# Side-chain swaps in a minibinder against a Vibrio DUF3224 protein

The target is a DUF3224 domain-containing protein from Vibrio.

Target sequence: MKSFSGEFTITAWDESTYVEREGGFKQSLATVTQNYRGGIEGAGEIQYLMCHQAADHAVFVGYEIITATIDGKAGCMVVQHNGKFEKGVASSQMVVVRDSGTGELQGVEGSGHFHAEESGRALYQFTLKFT

Starting binder sequence: ERERVERLAEEARERLERSARKSRGSESVEVRILSIREEEPGVWVIEYELSEGDDRDYITVYLSENEVRAEFSEGELSAGYFAARQRMASILRQ

The predicted pose of the binder on its target:
Amino acid sequence: MKSFSGEFTITAWDESTYVEREGGFKQSLATVTQNYRGGIEGAGEIQYLMCHQAADHAVFVGYEIITATIDGKAGCMVVQHNGKFEKGVASSQMVVVRDSGTGELQGVEGSGHFHAEESGRALYQFTLKFT
Amino acid sequence: ERERVERLAEEARERLERSARKSRGSESVEVRILSIREEEPGVWVIEYELSEGDDRDYITVYLSENEVRAEFSEGELSAGYFAARQRMASILRQ
């Protein structure tokens, strides 16, 4: 397995609330696009299912399609997110969905995480195995 | 209501400015509201400018009853602020 790290930047965030309750508890769907640099060079498109307990607290799950070049291999892969937003800090544990790889990423497996503070860039690290 | 949108837009501006200043380690980063307009009934467009010296980045926010959409220019001033961008969307959904 090899490690790939770098940063991503969000280019668009479209979020629609579909459940709203008293006290600010909300559920929403966010469609997000982002660009990757570093060990992964490319773009991601995400749908997050978000559950907000308060304005500064949420948990989210989702799927991201990453179209990129990784270790000189070009293709797509899907990662599953399990993350949280808490007091200005966003983080997620990510797992590559089995059999989601295409092109030169066919058969890719692994996991990753990202961490972003309010005043910092979003940093990711993936540990990947290629076949 | 325009008054509510203006209040939310200013809160988001302030938080974005604070976040951008921390990230760059610079008090000279400024965030301005360029415009607030109702493009269609219940659909608001808010334009922000982030600046430091001659550098400029822009954020466009579309706000309606159940939806917020933000589009971010790719530049150094707006780059890497994932949590601040998500917080801006959260504030504007209020």

All structures and outcomes here are computed predictions rather than measurements.

1. The F72W variant is predicted to reduce binding relative to the starting sequence, which remains the parent. On binder strand 4, F72 rests against target I10 and T11 and makes a backbone hydrogen bond with T11. With tryptophan, the binder cannot be placed reliably, so there are no new contacts to compare. The larger ring may fit poorly beside this target strand.

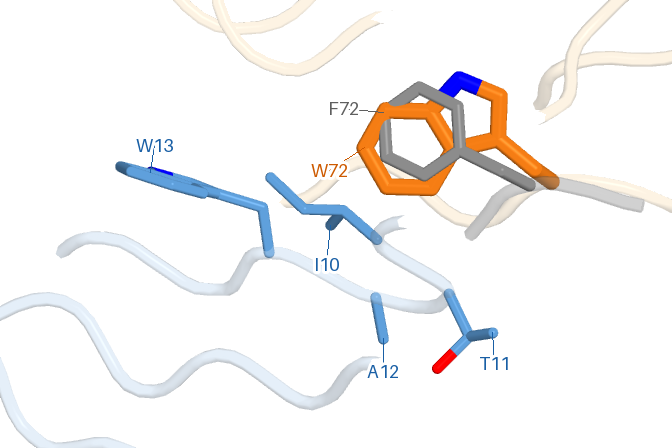
F72W beside target I10, T11, A12 and W13, with the old side chain gray, the new one orange and target residues blue. Only one of the repeated predictions is pictured each time, with dashes for its possible hydrogen bonds; the text goes by what most predictions agree on, which may be fewer bonds.

2. Swapping in V68R and A83Y is destabilizing for the modelled complex, and neither is kept. Binder position 68, on strand 4, retains its backbone bond to target E15. In helix 2, A83 lies against target G88 and E118, whereas tyrosine finds no lasting partner. The binder shifts, its F82 leaves target I10 and F114, and its R87 loses a salt bridge to target E118. Bulk at 83 could be responsible, but the swaps are not tested separately.

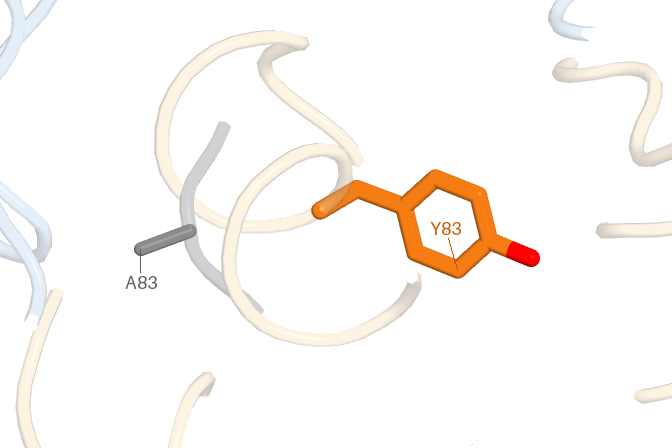
A83Y, with the old binder laid onto the new pose and no target residue near enough to draw.

3. Carrying S19H and V68N, the binder is expected to underperform the parent sequence. In the parent, S19 in helix 1 hydrogen-bonds to the backbone of target E118, and V68 pairs with target E15. The variant yields no trustworthy arrangement, leaving the cause open, although asparagine generally suits a strand less well than valine. Both swaps are dropped.

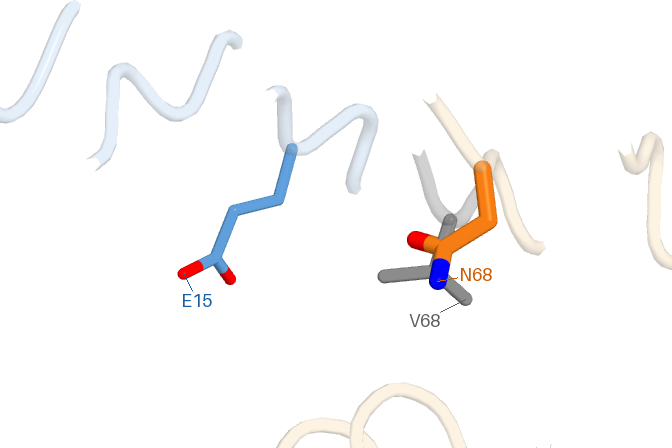
V68N beside target E15.

4. For R15K with V68R, the computed verdict is detrimental, so the parent sequence stands. Binder R15, in helix 1, has no persistent target contact at this stage, and V68 bonds through its backbone. The variant's placement is too uncertain to explain the loss. Replacing V68 is the common thread with variants 2 and 3, which casts suspicion on it without isolating it.

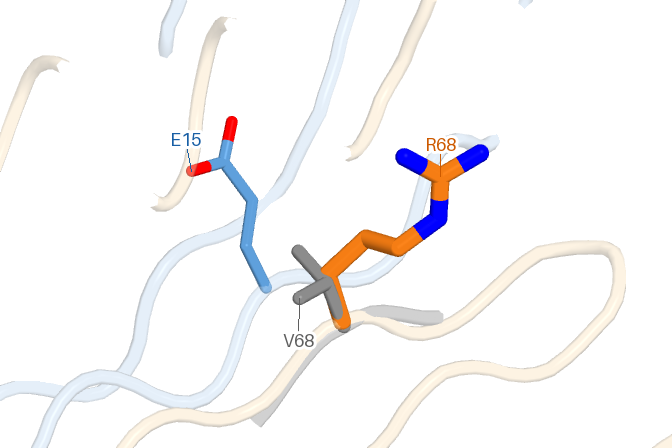
V68R beside target E15.

5. The short version for Q86F with A89I is better predicted binding. Both sit in binder helix 2. Q86 already touches target W13 and F85, and phenylalanine also reaches target M50. Isoleucine meets target W13, where A89 had no regular contact. Elsewhere, binder R15 gains a salt bridge to target E118. Covering more nonpolar surface around the tryptophan plausibly helps, through either swap or both. This variant becomes the parent sequence.

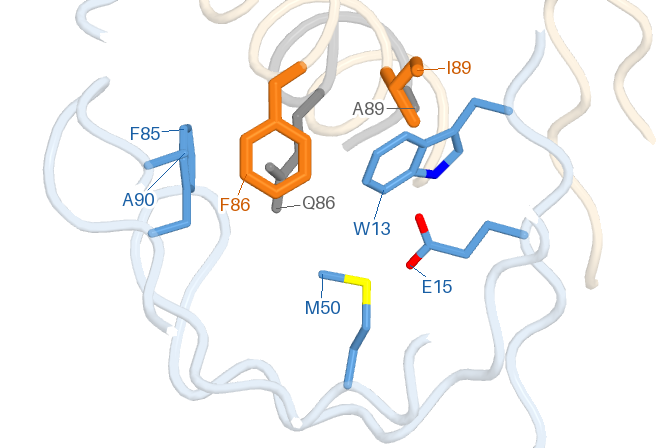
Q86F and A89I with target W13, E15, M50, F85 and A90.

6. The complex bearing E67R is predicted to be tighter than that of the parent sequence. On binder strand 4, E67 puts a negative charge close to the negative target D14, and arginine replaces that repulsion with a salt bridge. Binder Y81 also settles against target G120 and R121, while binder F82 leaves target A122. This lone swap earns the credit, most likely through the charge reversal, and is carried forward.

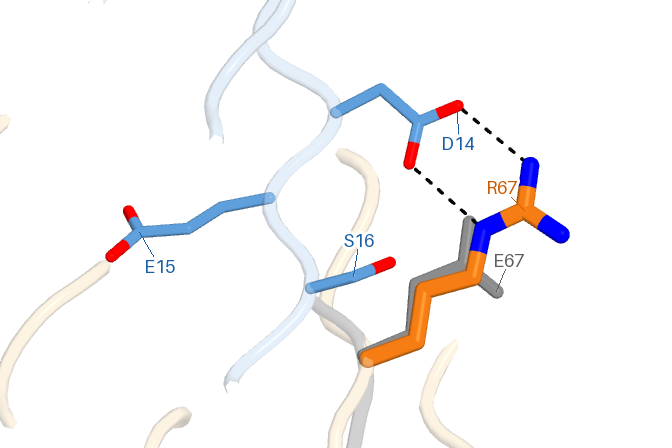
E67R with target D14, E15 and S16.

7. Together, R85A and F86Q improve predicted binding over the parent sequence. In binder helix 2, R85 hydrogen-bonds to the backbone of target I10, which alanine only grazes. Restoring glutamine at 86 gives up target M50 but keeps target W13 and F85. These losses do not explain the gain, though the result shows that a better design need not have phenylalanine at 86. Both swaps enter the parent sequence.

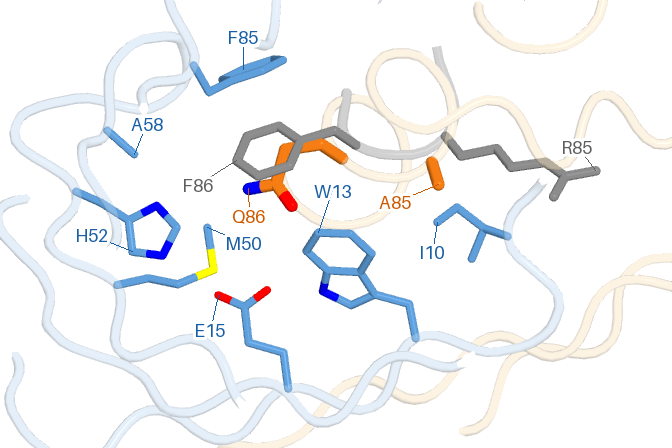
F86Q and R85A with target I10, W13, E15, M50, H52, A58 and F85.

8. The pairing of R69G and F82Y is computed to destabilize binding and is set aside. On binder strand 4, glycine loses R69's salt bridge to target D14 and may make the strand more flexible. In helix 2, F82 occupies a largely nonpolar pocket of target F8, I10, W13, Y48, F60, A90 and F114. Tyrosine stays there, trading target F60 for A116. Burying its hydroxyl could be costly, but either swap might account for the decline.

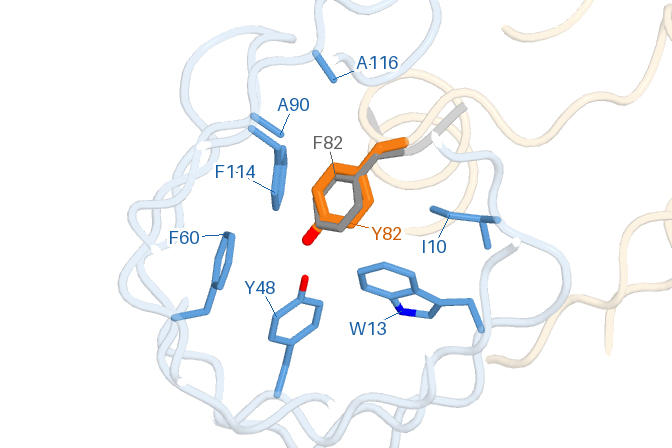
F82Y among target I10, W13, Y48, F60, A90, F114 and A116.

9. With R69K alone, the binder roughly matches the parent sequence in modelled binding. Lysine still lies against target D14 but does not form arginine's salt bridge. That bridge therefore seems to add little, perhaps because binder R67 already pairs with the same aspartate. The parent keeps R69.

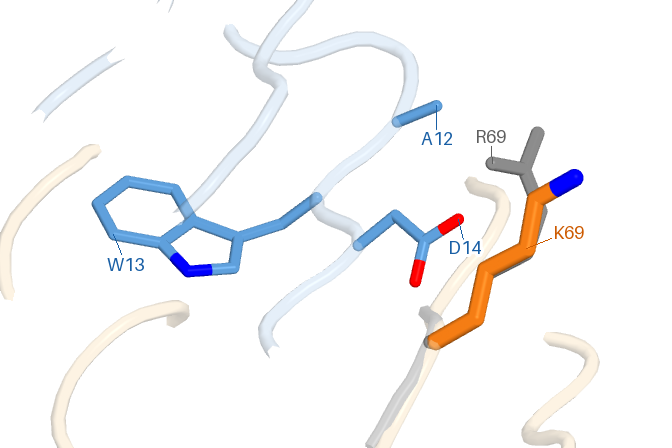
R69K with target A12, W13 and D14.

10. The prediction for V68N with A83H is strongly detrimental. Binder N68 preserves the backbone bond to target E15. Where A83 touches target E117 and E118, histidine also reaches target F85, G88, V89, A90 and A116 and hydrogen-bonds to the surrounding backbone. Meanwhile, binder R15 loses its salt bridge to target E118, and binder S90 its bond to target A55. The added contacts may reflect crowding, and asparagine may weaken the strand. Neither swap is kept.

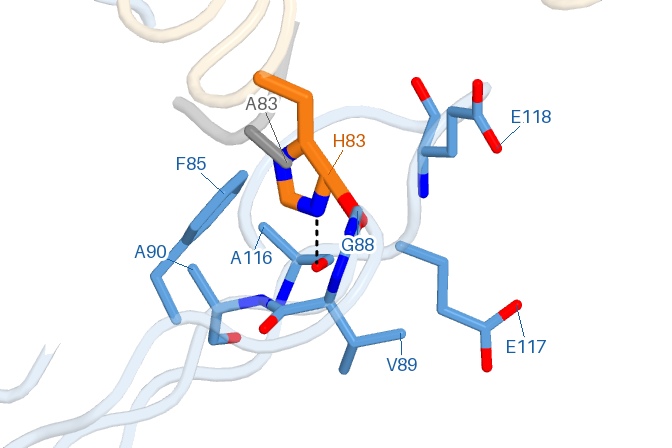
A83H among target F85, G88, V89, A90, A116, E117 and E118.

11. In brief, Y81Q with S90N gives better expected binding. In the binder loop before helix 2, Y81 leans on target G120 and R121, which glutamine only brushes. Within the helix, asparagine preserves S90's hydrogen bond to the backbone of target A55. Binder S19, F72 and E74 gain contact with target E118, A12 and T11, respectively. The interface may be settling more comfortably, though neither swap can be singled out. Both join the parent sequence.

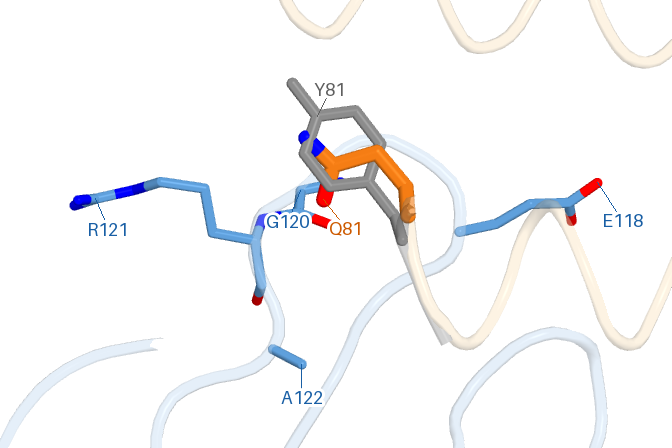
Y81Q with target E118, G120, R121 and A122.

12. With E74K, the modelled complex is looser than with the parent sequence. E74, in the binder loop after strand 4, rests on target T11 and hydrogen-bonds to target N35. Lysine holds neither contact, and binder F72 loses touch with target A12. Unlike glutamate, a charged lysine side chain cannot accept a hydrogen bond, which may explain the loss. E74 stays.

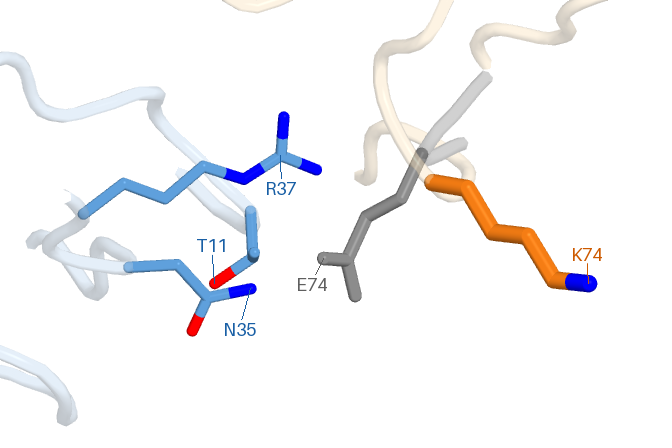
E74K with target T11, N35 and R37.

13. What R69S and R87S do to predicted binding is essentially nothing. Serine at binder position 69 still touches target D14, without the salt bridge. In helix 2, R87 contacts target F85 and forms a salt bridge with target E118, while serine offers just a hydrogen bond to E118. Both bridges appear dispensable, possibly because water competes for such charged groups. The parent sequence is unchanged.

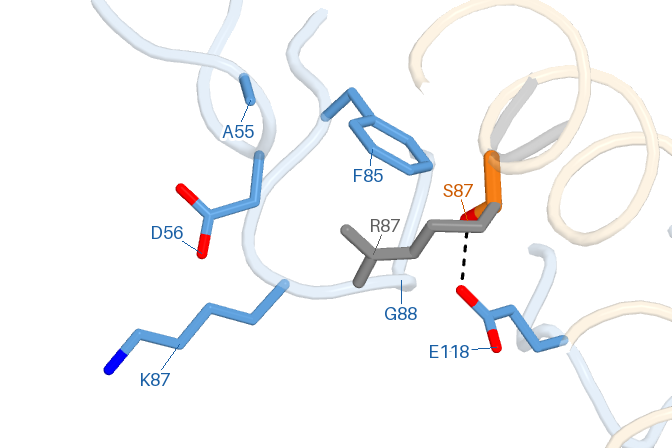
R87S with target A55, D56, F85, K87, G88 and E118.

14. The E74L swap comes out as destabilizing for computed binding and is not kept. Leucine in this binder loop only skims target T11 and N35, and its side chain cannot hydrogen-bond. Binder F72 again loses target A12. Since a neutral replacement falls short as well as a positive one, losing glutamate's own contacts is a likelier explanation than lysine's charge alone.

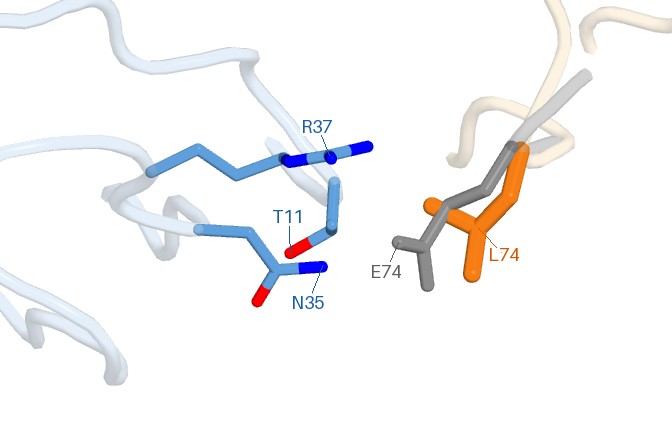
E74L with target T11, N35 and R37.

15. A binder carrying F72R and A84L is predicted to underperform the parent sequence by a wide margin. On strand 4, arginine keeps the backbone bond and contact with target T11 and adds hydrogen bonds to target T9 and I10, but loses the ring's packing against I10 and A12. The binder shifts, and its E74 separates from target T11 and N35. Position 84 in helix 2 scarcely reaches target E118 with either residue, making F72R the likelier, though unproven, cause. Both swaps are dropped.

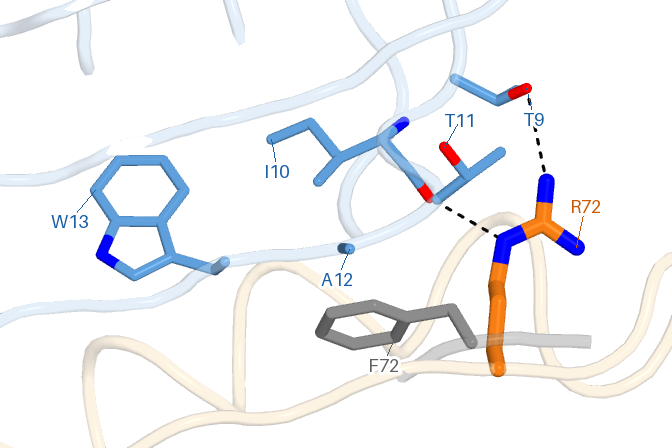
F72R with target T9, I10, T11, A12 and W13.

16. The complex bearing Q81E and R93L is expected to be about as tight as the parent's. Glutamate at binder loop position 81 rests against target R121. In helix 2, leucine gives up R93's salt bridge to target E15 and hydrogen bond to target H52, but still touches E15 and removes a positive charge near target K26. These effects may cancel. The parent sequence is retained.

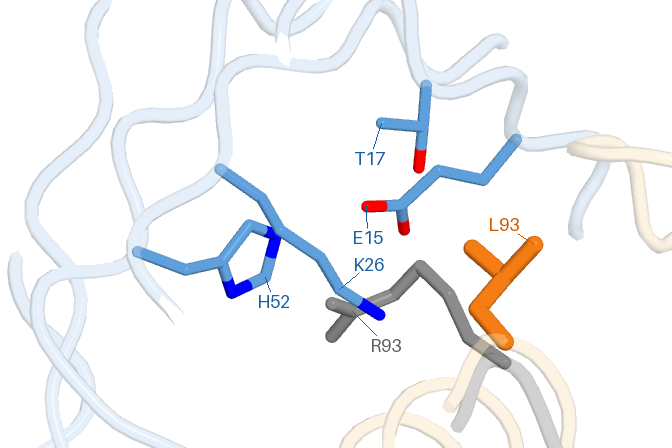
R93L with target E15, T17, K26 and H52.

The best design overall is variant 11, predicted to bind far better than the start. It carries E67R, Y81Q, R85A, A89I and S90N.

Final binder sequence: ERERVERLAEEARERLERSARKSRGSESVEVRILSIREEEPGVWVIEYELSEGDDRDYITVYLSENRVRAEFSEGELSAGQFAAAQRMINILRQ

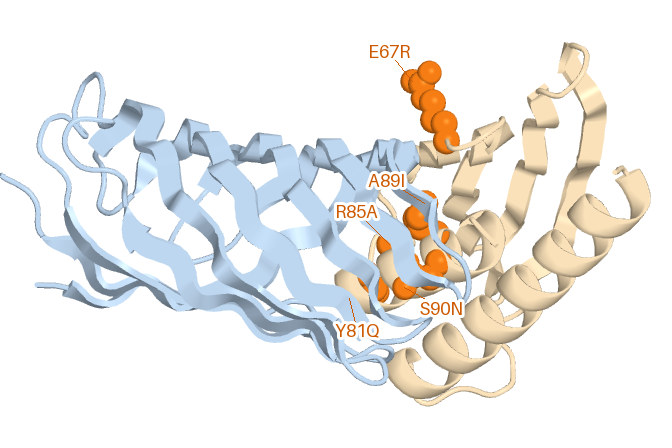
The whole final complex, with the target pale blue, the binder pale orange and side chains that differ from the start as orange spheres.

The predictions favor a binder that pairs its backbone, at positions 66, 68, 70 and 72, with the target strand running from T11 to T17. Along this edge they prefer arginine to glutamate at binder position 67, opposite target D14. They also favor phenylalanine at 72, against target I10 to A12, and glutamate at 74, within hydrogen-bonding reach of target N35. Valine is the safer choice at 68, although it is only ever replaced alongside another residue.

In binder helix 2, the favored arrangement puts F82 in the target's nonpolar pocket, a small alanine at 83, and A85, Q86 and I89 around target W13, with N90 bonding to the backbone of target A55. These preferences rest on paired swaps, so each is less certain individually. Binder positions 69, 87 and 93 appear more tolerant, since their salt bridges can go with little predicted change.

The predictions argue against a negative charge facing target D14, tryptophan at binder position 72, and lysine or leucine at 74. More tentatively, they disfavor arginine at 72, arginine or asparagine at 68, large rings at 83, and glycine at 69 combined with tyrosine at 82.